Editing an antibody Fv against a bacterial 1,4-alpha-glucan branching enzyme

A phenylalanine ringed by the antibody's heavy-chain side chains marks this site on the target, a bacterial 1,4-alpha-glucan branching enzyme. Every structure and binding effect described here is inferred by computation, and none is measured.

The target sequence, which may be one domain of the enzyme: MSESAKTTTDHDTIRKWAEARKGKPASVKGTGKGEEAGLLRINFPGYAEDNLEDISWEEFFEKFEEKKLAFLYQDEKDSHFSKLVNRDK

The starting antibody sequence: VH: EVQLVQSGAEVKKPGESLKISCKGSGYSFTSYYIGWVRQMPGKGLEWMGIIHPAVGETRYSPSFQGQVTISADKSITTAYLQWSSLKASDTAMYYCARLGTGPSEEDYMLWGQGTLVTVSS VL: DIVMTQTPLSSPVTLGQPASISCRSSQSLLLPHNINLLSWLQQRPGQPPRLLIYEVSNRLSGVPDRFSGSGAGTDFTLKISRVEAEDVGVYYCMQELNFPYTFGGGTKVEIK

Numbering runs sequentially along each chain and follows no antibody convention, and the phenylalanine is target F81. Each trial edits the parent sequence, meaning the best design so far.

1. Light-chain N98, in CDR-L3, hydrogen-bonds to the backbone of target A5. Does the N98Q variant retain, exceed or fall short of the binding of the parent sequence? It is predicted to retain it. The longer glutamine loses the hydrogen bond and only grazes target S4, which suggests that this bond contributes little. The edit is not kept.

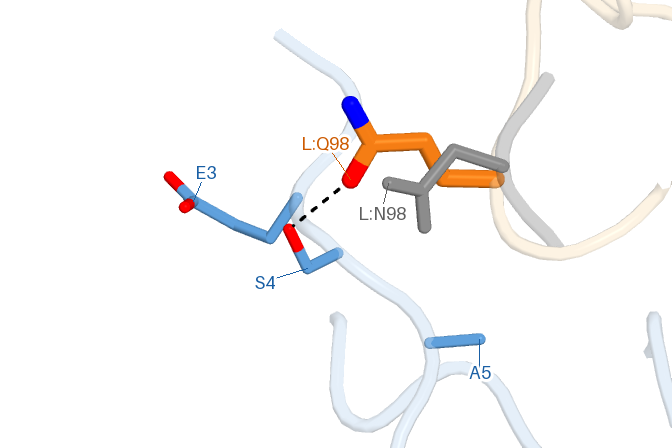
Light-chain N98Q is shown with the old side chain in gray, the new one in orange, and target E3, S4 and A5 in blue. In every panel, a dashed line is a polar contact in that particular model; a bond that most other predictions lack is treated as absent in the text.

2. Heavy-chain Y27, in CDR-H1, brushes target N51, while light-chain E55, in CDR-L2, lies against target N86 and hydrogen-bonds to its side chain and backbone. In which direction do heavy-chain Y27F and light-chain E55L together shift affinity? In neither; predicted affinity is about the same. The phenylalanine still brushes target N51, and the leucine scarcely reaches target N86. The lost hydrogen bonds may be worth little more than bonds to water. The parent sequence stands.

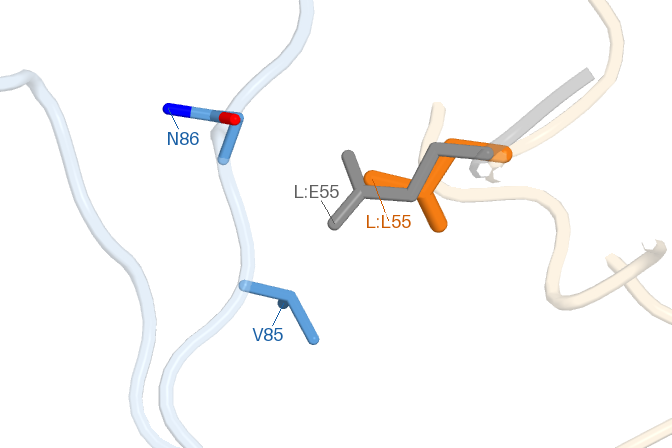
Light-chain E55L is shown with target V85 and N86.

3. Heavy-chain S28, in CDR-H1, hydrogen-bonds to target E49 and rests against N51. Is binding diminished in the S28F variant? No, it is computed to be undiminished. The ring gives up the hydrogen bond but lies against target V28 and N51, so added nonpolar contact may offset the polar loss. The edit is set aside.

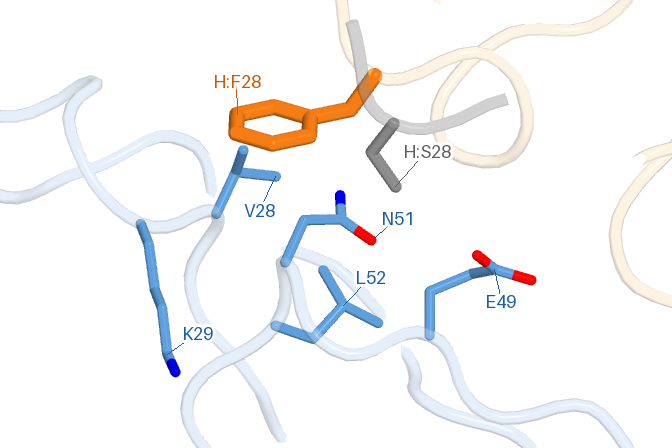
Heavy-chain S28F is shown with target V28, E49, N51 and L52.

4. Heavy-chain T101, in CDR-H3, hydrogen-bonds to target R41 and pairs backbone to backbone with target L84. After T101M, does the antibody bind more or less avidly? Apparently neither; modelled binding looks unchanged. Methionine keeps the backbone bond and trades the other for packing against target R41 and K83. Elsewhere, heavy-chain H52 loses contact with target F44, and contacts around target Y47 rearrange. Gains and losses may cancel, and the parent sequence stays as it is.

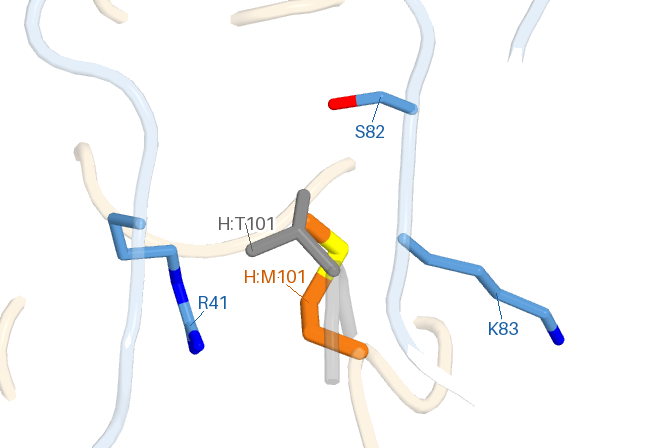
Heavy-chain T101M is shown with target R41, S82 and K83.

5. Heavy-chain A54, in CDR-H2, only just reaches target Y47. Is the A54R variant predicted to bind more strongly? No, it appears comparable. Arginine hydrogen-bonds to target N43 and to the backbone of F44, against which it also packs. The cost of immobilizing a long charged side chain and stripping away its water may consume that gain. The edit is not kept.

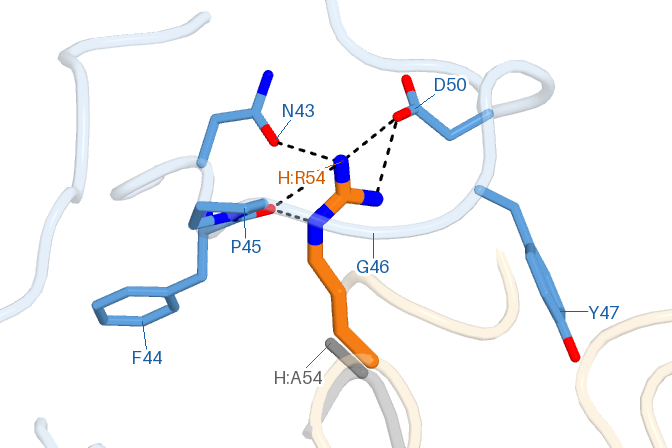
Heavy-chain A54R is shown with target N43, F44 and Y47.

6. Light-chain N34, in CDR-L1, sits against target D88. Does the N34Y variant match, exceed or fall short of the parent sequence? It is expected to match it in binding. Tyrosine meets the same aspartate, and a charged loop residue probably offers a ring little nonpolar surface to bury. The asparagine stays.

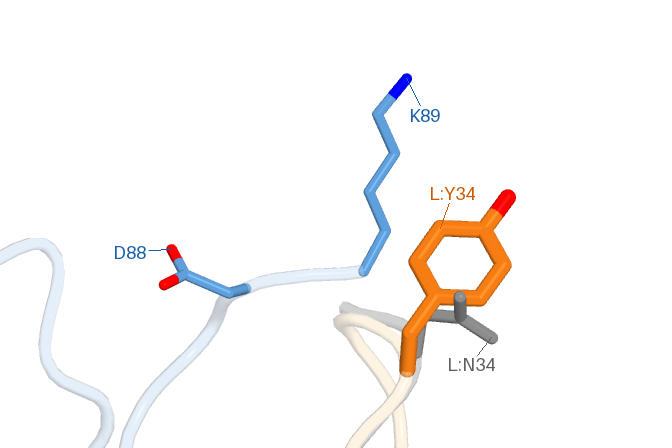
Light-chain N34Y is shown with target D88 and K89.

7. In CDR-H1, heavy-chain S28 contacts target E49 and N51, while heavy-chain S31 touches target R41 and makes a backbone hydrogen bond to it. Which way do S28G and S31L together move affinity? Upward; predicted affinity rises. Glycine gives up the bond to target E49 and hardly meets N51, while leucine settles against target V28, N51 and L52. Covering the nonpolar valine and leucine is a plausible source of the gain, although glycine may also let the loop adjust, and neither edit is tested alone. Both enter the parent sequence.

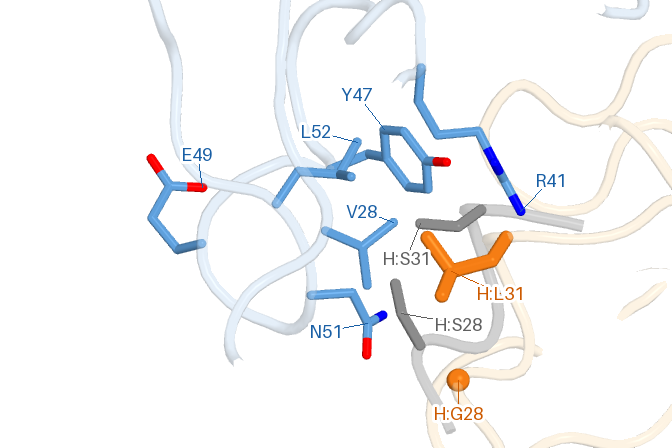
Heavy-chain S31L and S28G are shown with target V28, R41, E49, N51 and L52.

8. In this new parent sequence, heavy-chain T101 still hydrogen-bonds to target R41 and the backbone of L84. Is binding diminished by T101M here? No, it is predicted to be enhanced. Methionine lies along target R41 and keeps the backbone pairing, and heavy-chain L31 gains a backbone hydrogen bond to the same arginine. Since this edit makes no clear difference in trial 4, its benefit seems to depend on the altered CDR-H1, perhaps because both loops meet at target R41. The edit is carried forward.

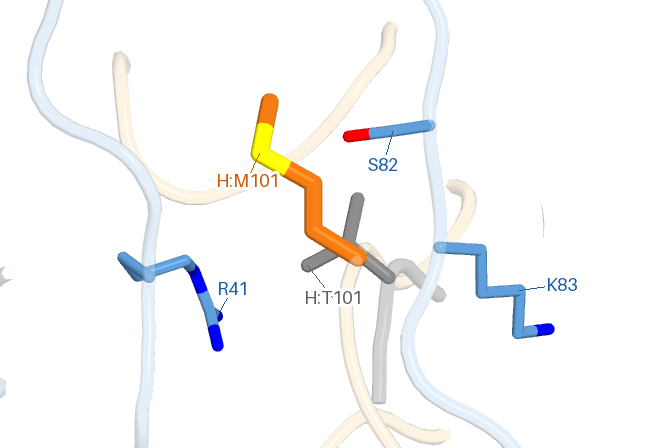
Heavy-chain T101M is shown beside target R41, S82 and K83.

9. In CDR-H3, heavy-chain E106 touches target L39 and forms a salt bridge with K67, while heavy-chain D107 forms one with target R41. After E106L and D107G, does the antibody bind more or less avidly? Neither, according to the prediction. Leucine merely skims target K83, and glycine has no lasting contact. The salt bridges may be worth little, or new packing by heavy-chain P103 and E105 may make up for them. Neither edit is kept.

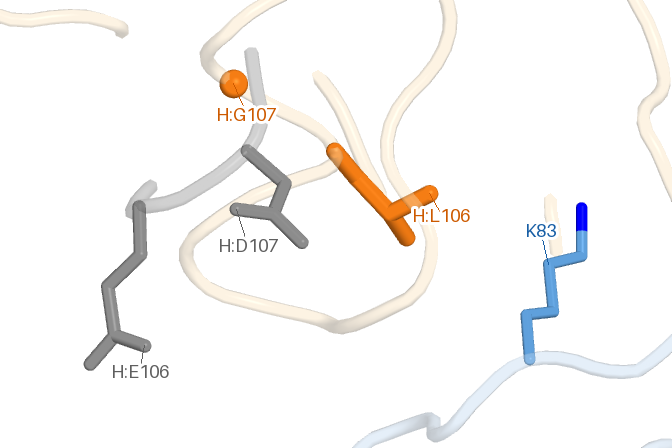
Heavy-chain E106L and D107G are shown near target K83, with the old binder laid onto the new pose.

10. Heavy-chain G102, in CDR-H3, makes only glancing contact with target R41, K83 and L84. Is the G102W variant predicted to bind more strongly? No, it appears to bind more weakly. Tryptophan presses against target L39, L40, L69 and L84, so the contacts alone do not explain the loss. Fitting such a bulky ring may strain the loop. The glycine stays.

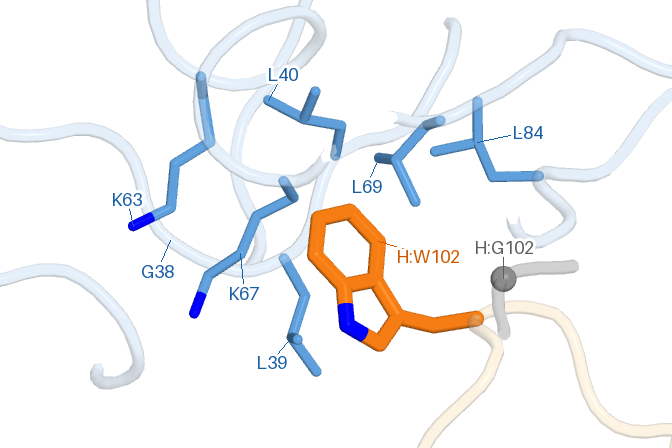
Heavy-chain G102W is shown with target L39, L40, L69 and L84.

11. Heavy-chain S104, in CDR-H3, lightly touches target K83. Does the S104T variant retain, exceed or fall short of the binding of the parent sequence? It is computed to retain it. Threonine just grazes target L39, so neither side chain seems engaged enough for a methyl group to matter. The edit is set aside.

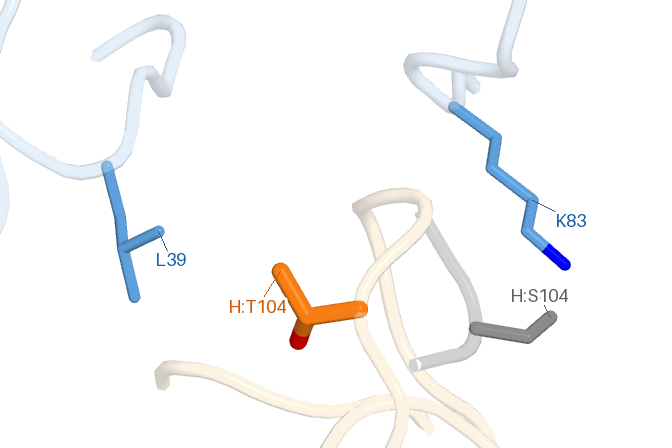
Heavy-chain S104T is shown with target L39 and K83.

12. Light-chain P100, in CDR-L3, has no stable contact with the target. In which direction does P100L shift affinity? Upward; affinity is predicted to rise. Leucine makes no stable contact either, but neighbouring light-chain F99 now meets target L72, and heavy-chain P103 gains packing against target L69 and V85. The effect is presumably indirect, with the removal of proline's backbone constraint letting nearby residues seat better. The edit joins the parent sequence.

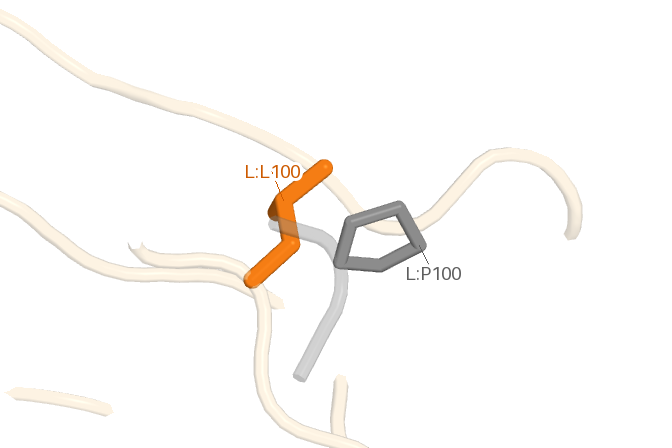
Light-chain P100L is shown, with no target residue close enough to be drawn.

13. Heavy-chain L31 rests against target V28, E49, N51 and L52 and makes a backbone bond to R41, while heavy-chain H52, in CDR-H2, contacts target H80 and F81. Is binding diminished in the variant with L31S and H52N? Yes, modelled binding is diminished. Serine keeps the backbone bond and hydrogen-bonds to target N51, but loses the leucine's packing. Asparagine retains only target F81, and heavy-chain E57 loses a hydrogen bond to target H80. Reduced packing at either position could be responsible, and neither edit is kept.

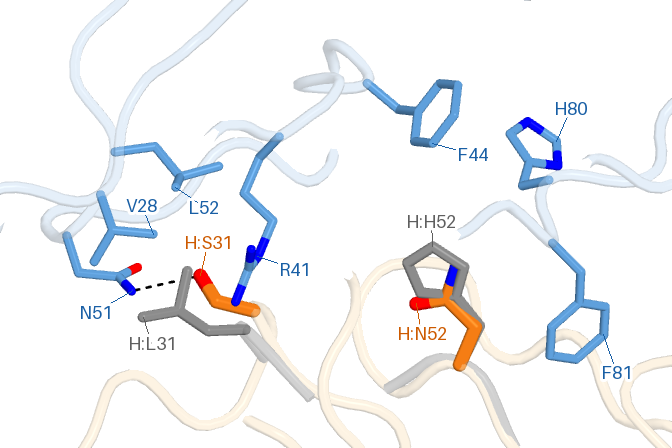
Heavy-chain L31S and H52N are shown with target V28, N51, L52, H80 and F81.

14. Heavy-chain E106 leans on target L39. After E106R, does the antibody bind more or less avidly? Apparently neither; computed binding looks unchanged. Arginine still meets target L39 and also reaches T31. Together with trial 9, this suggests that the position has no strong charge preference. The parent sequence stands.

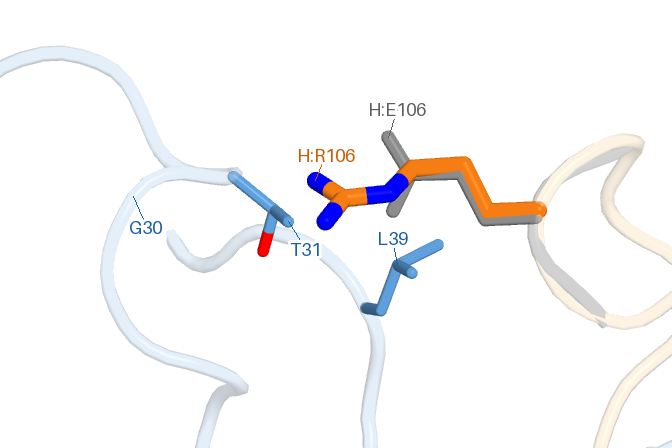
Heavy-chain E106R is shown with target G30, T31 and L39.

15. Heavy-chain Y33, in CDR-H1, packs against target F81 and hydrogen-bonds to the backbone of S82, while heavy-chain G102 brushes target K83 and L84. Is the variant with Y33S and G102R predicted to bind more strongly? No, it appears to bind far more weakly. Serine loses the hydrogen bond and nearly all contact with target F81. Arginine lies against target L39 and L84 but brings its positive charge close to R41. Lost aromatic packing and charge repulsion may both contribute, in shares this trial cannot separate. Both edits are dropped.

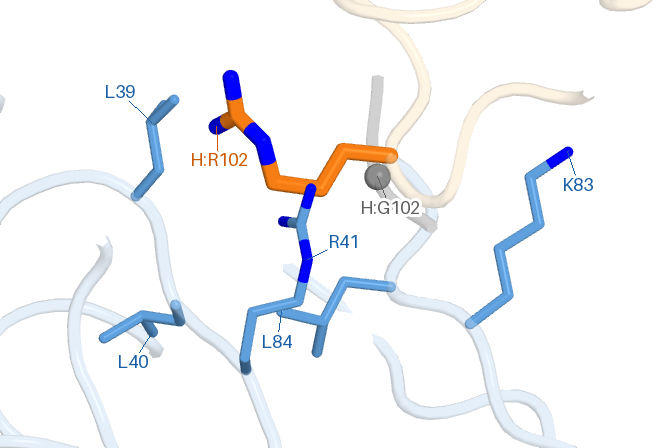
Heavy-chain G102R is shown with target L39, R41 and L84.

16. Heavy-chain G102 skims target K83 and L84, and heavy-chain P103 nestles against target L69, L84, V85 and N86. Does the variant with G102E and P103R retain, exceed or fall short of the binding of the parent sequence? It is predicted to retain it. Glutamate contacts target L39, L69 and L84, hydrogen-bonds to the backbone of L40 and forms a salt bridge with K67. Arginine keeps contact with target V85 and N86 and pairs backbones with L84, but sits near positively charged K83. A favorable glutamate may be offsetting an unfavorable arginine, though neither is tested alone. The edits are not kept.

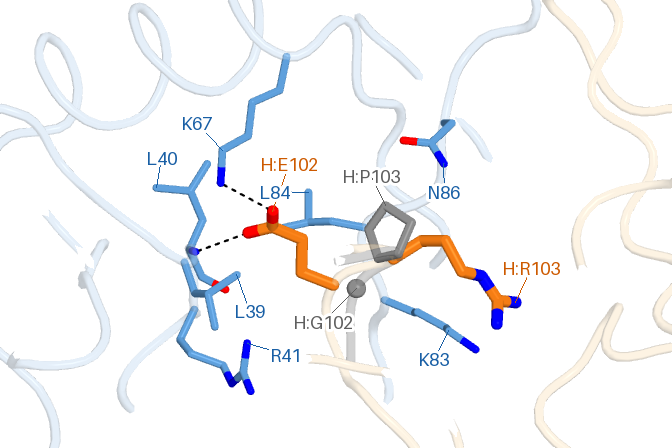
Heavy-chain P103R and G102E are shown with target L39, L40, K67, K83, L84 and N86.

The best design overall carries heavy-chain S28G, S31L and T101M with light-chain P100L. It is predicted to bind far better than the starting antibody, and its interface is modelled with confidence.

Its sequence: VH: EVQLVQSGAEVKKPGESLKISCKGSGYGFTLYYIGWVRQMPGKGLEWMGIIHPAVGETRYSPSFQGQVTISADKSITTAYLQWSSLKASDTAMYYCARLGMGPSEEDYMLWGQGTLVTVSS VL: DIVMTQTPLSSPVTLGQPASISCRSSQSLLLPHNINLLSWLQQRPGQPPRLLIYEVSNRLSGVPDRFSGSGAGTDFTLKISRVEAEDVGVYYCMQELNFLYTFGGGTKVEIK

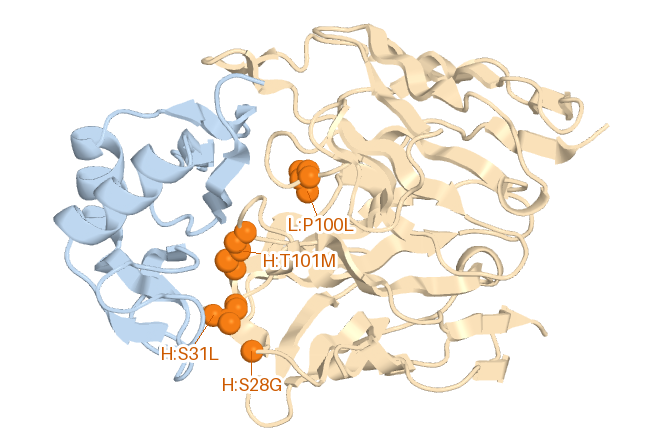
The whole final complex is shown with the target in pale blue, the binder in pale orange, and the side chains that differ from the start as orange spheres.

Against this target, the predictions favor a binder that closely surrounds target F81 and H80. Heavy-chain Y33 and H52 supply rings there, supported by heavy-chain I50, V55, E57 and R59, although each ring is replaced only alongside another edit. The predictions also favor leucine at heavy-chain 31, over target V28 and L52, paired with glycine at heavy-chain 28. In that setting they favor methionine at heavy-chain 101, lying along target R41 with its backbone bonded to target L84. Leucine is preferred to proline at light-chain 100, where it may help light-chain F99 pack against target L72.

The predictions give little reward for extra hydrogen bonds from heavy-chain 54 or a ring at light-chain 34, and they tolerate the loss of polar contacts at light-chain 55 and 98 and heavy-chain 106 and 107. They disfavor tryptophan at heavy-chain 102. On the less certain evidence of paired edits, they also argue against placing a positive charge there beside target R41, and against shrinking the side chains at heavy-chain 31, 33 and 52.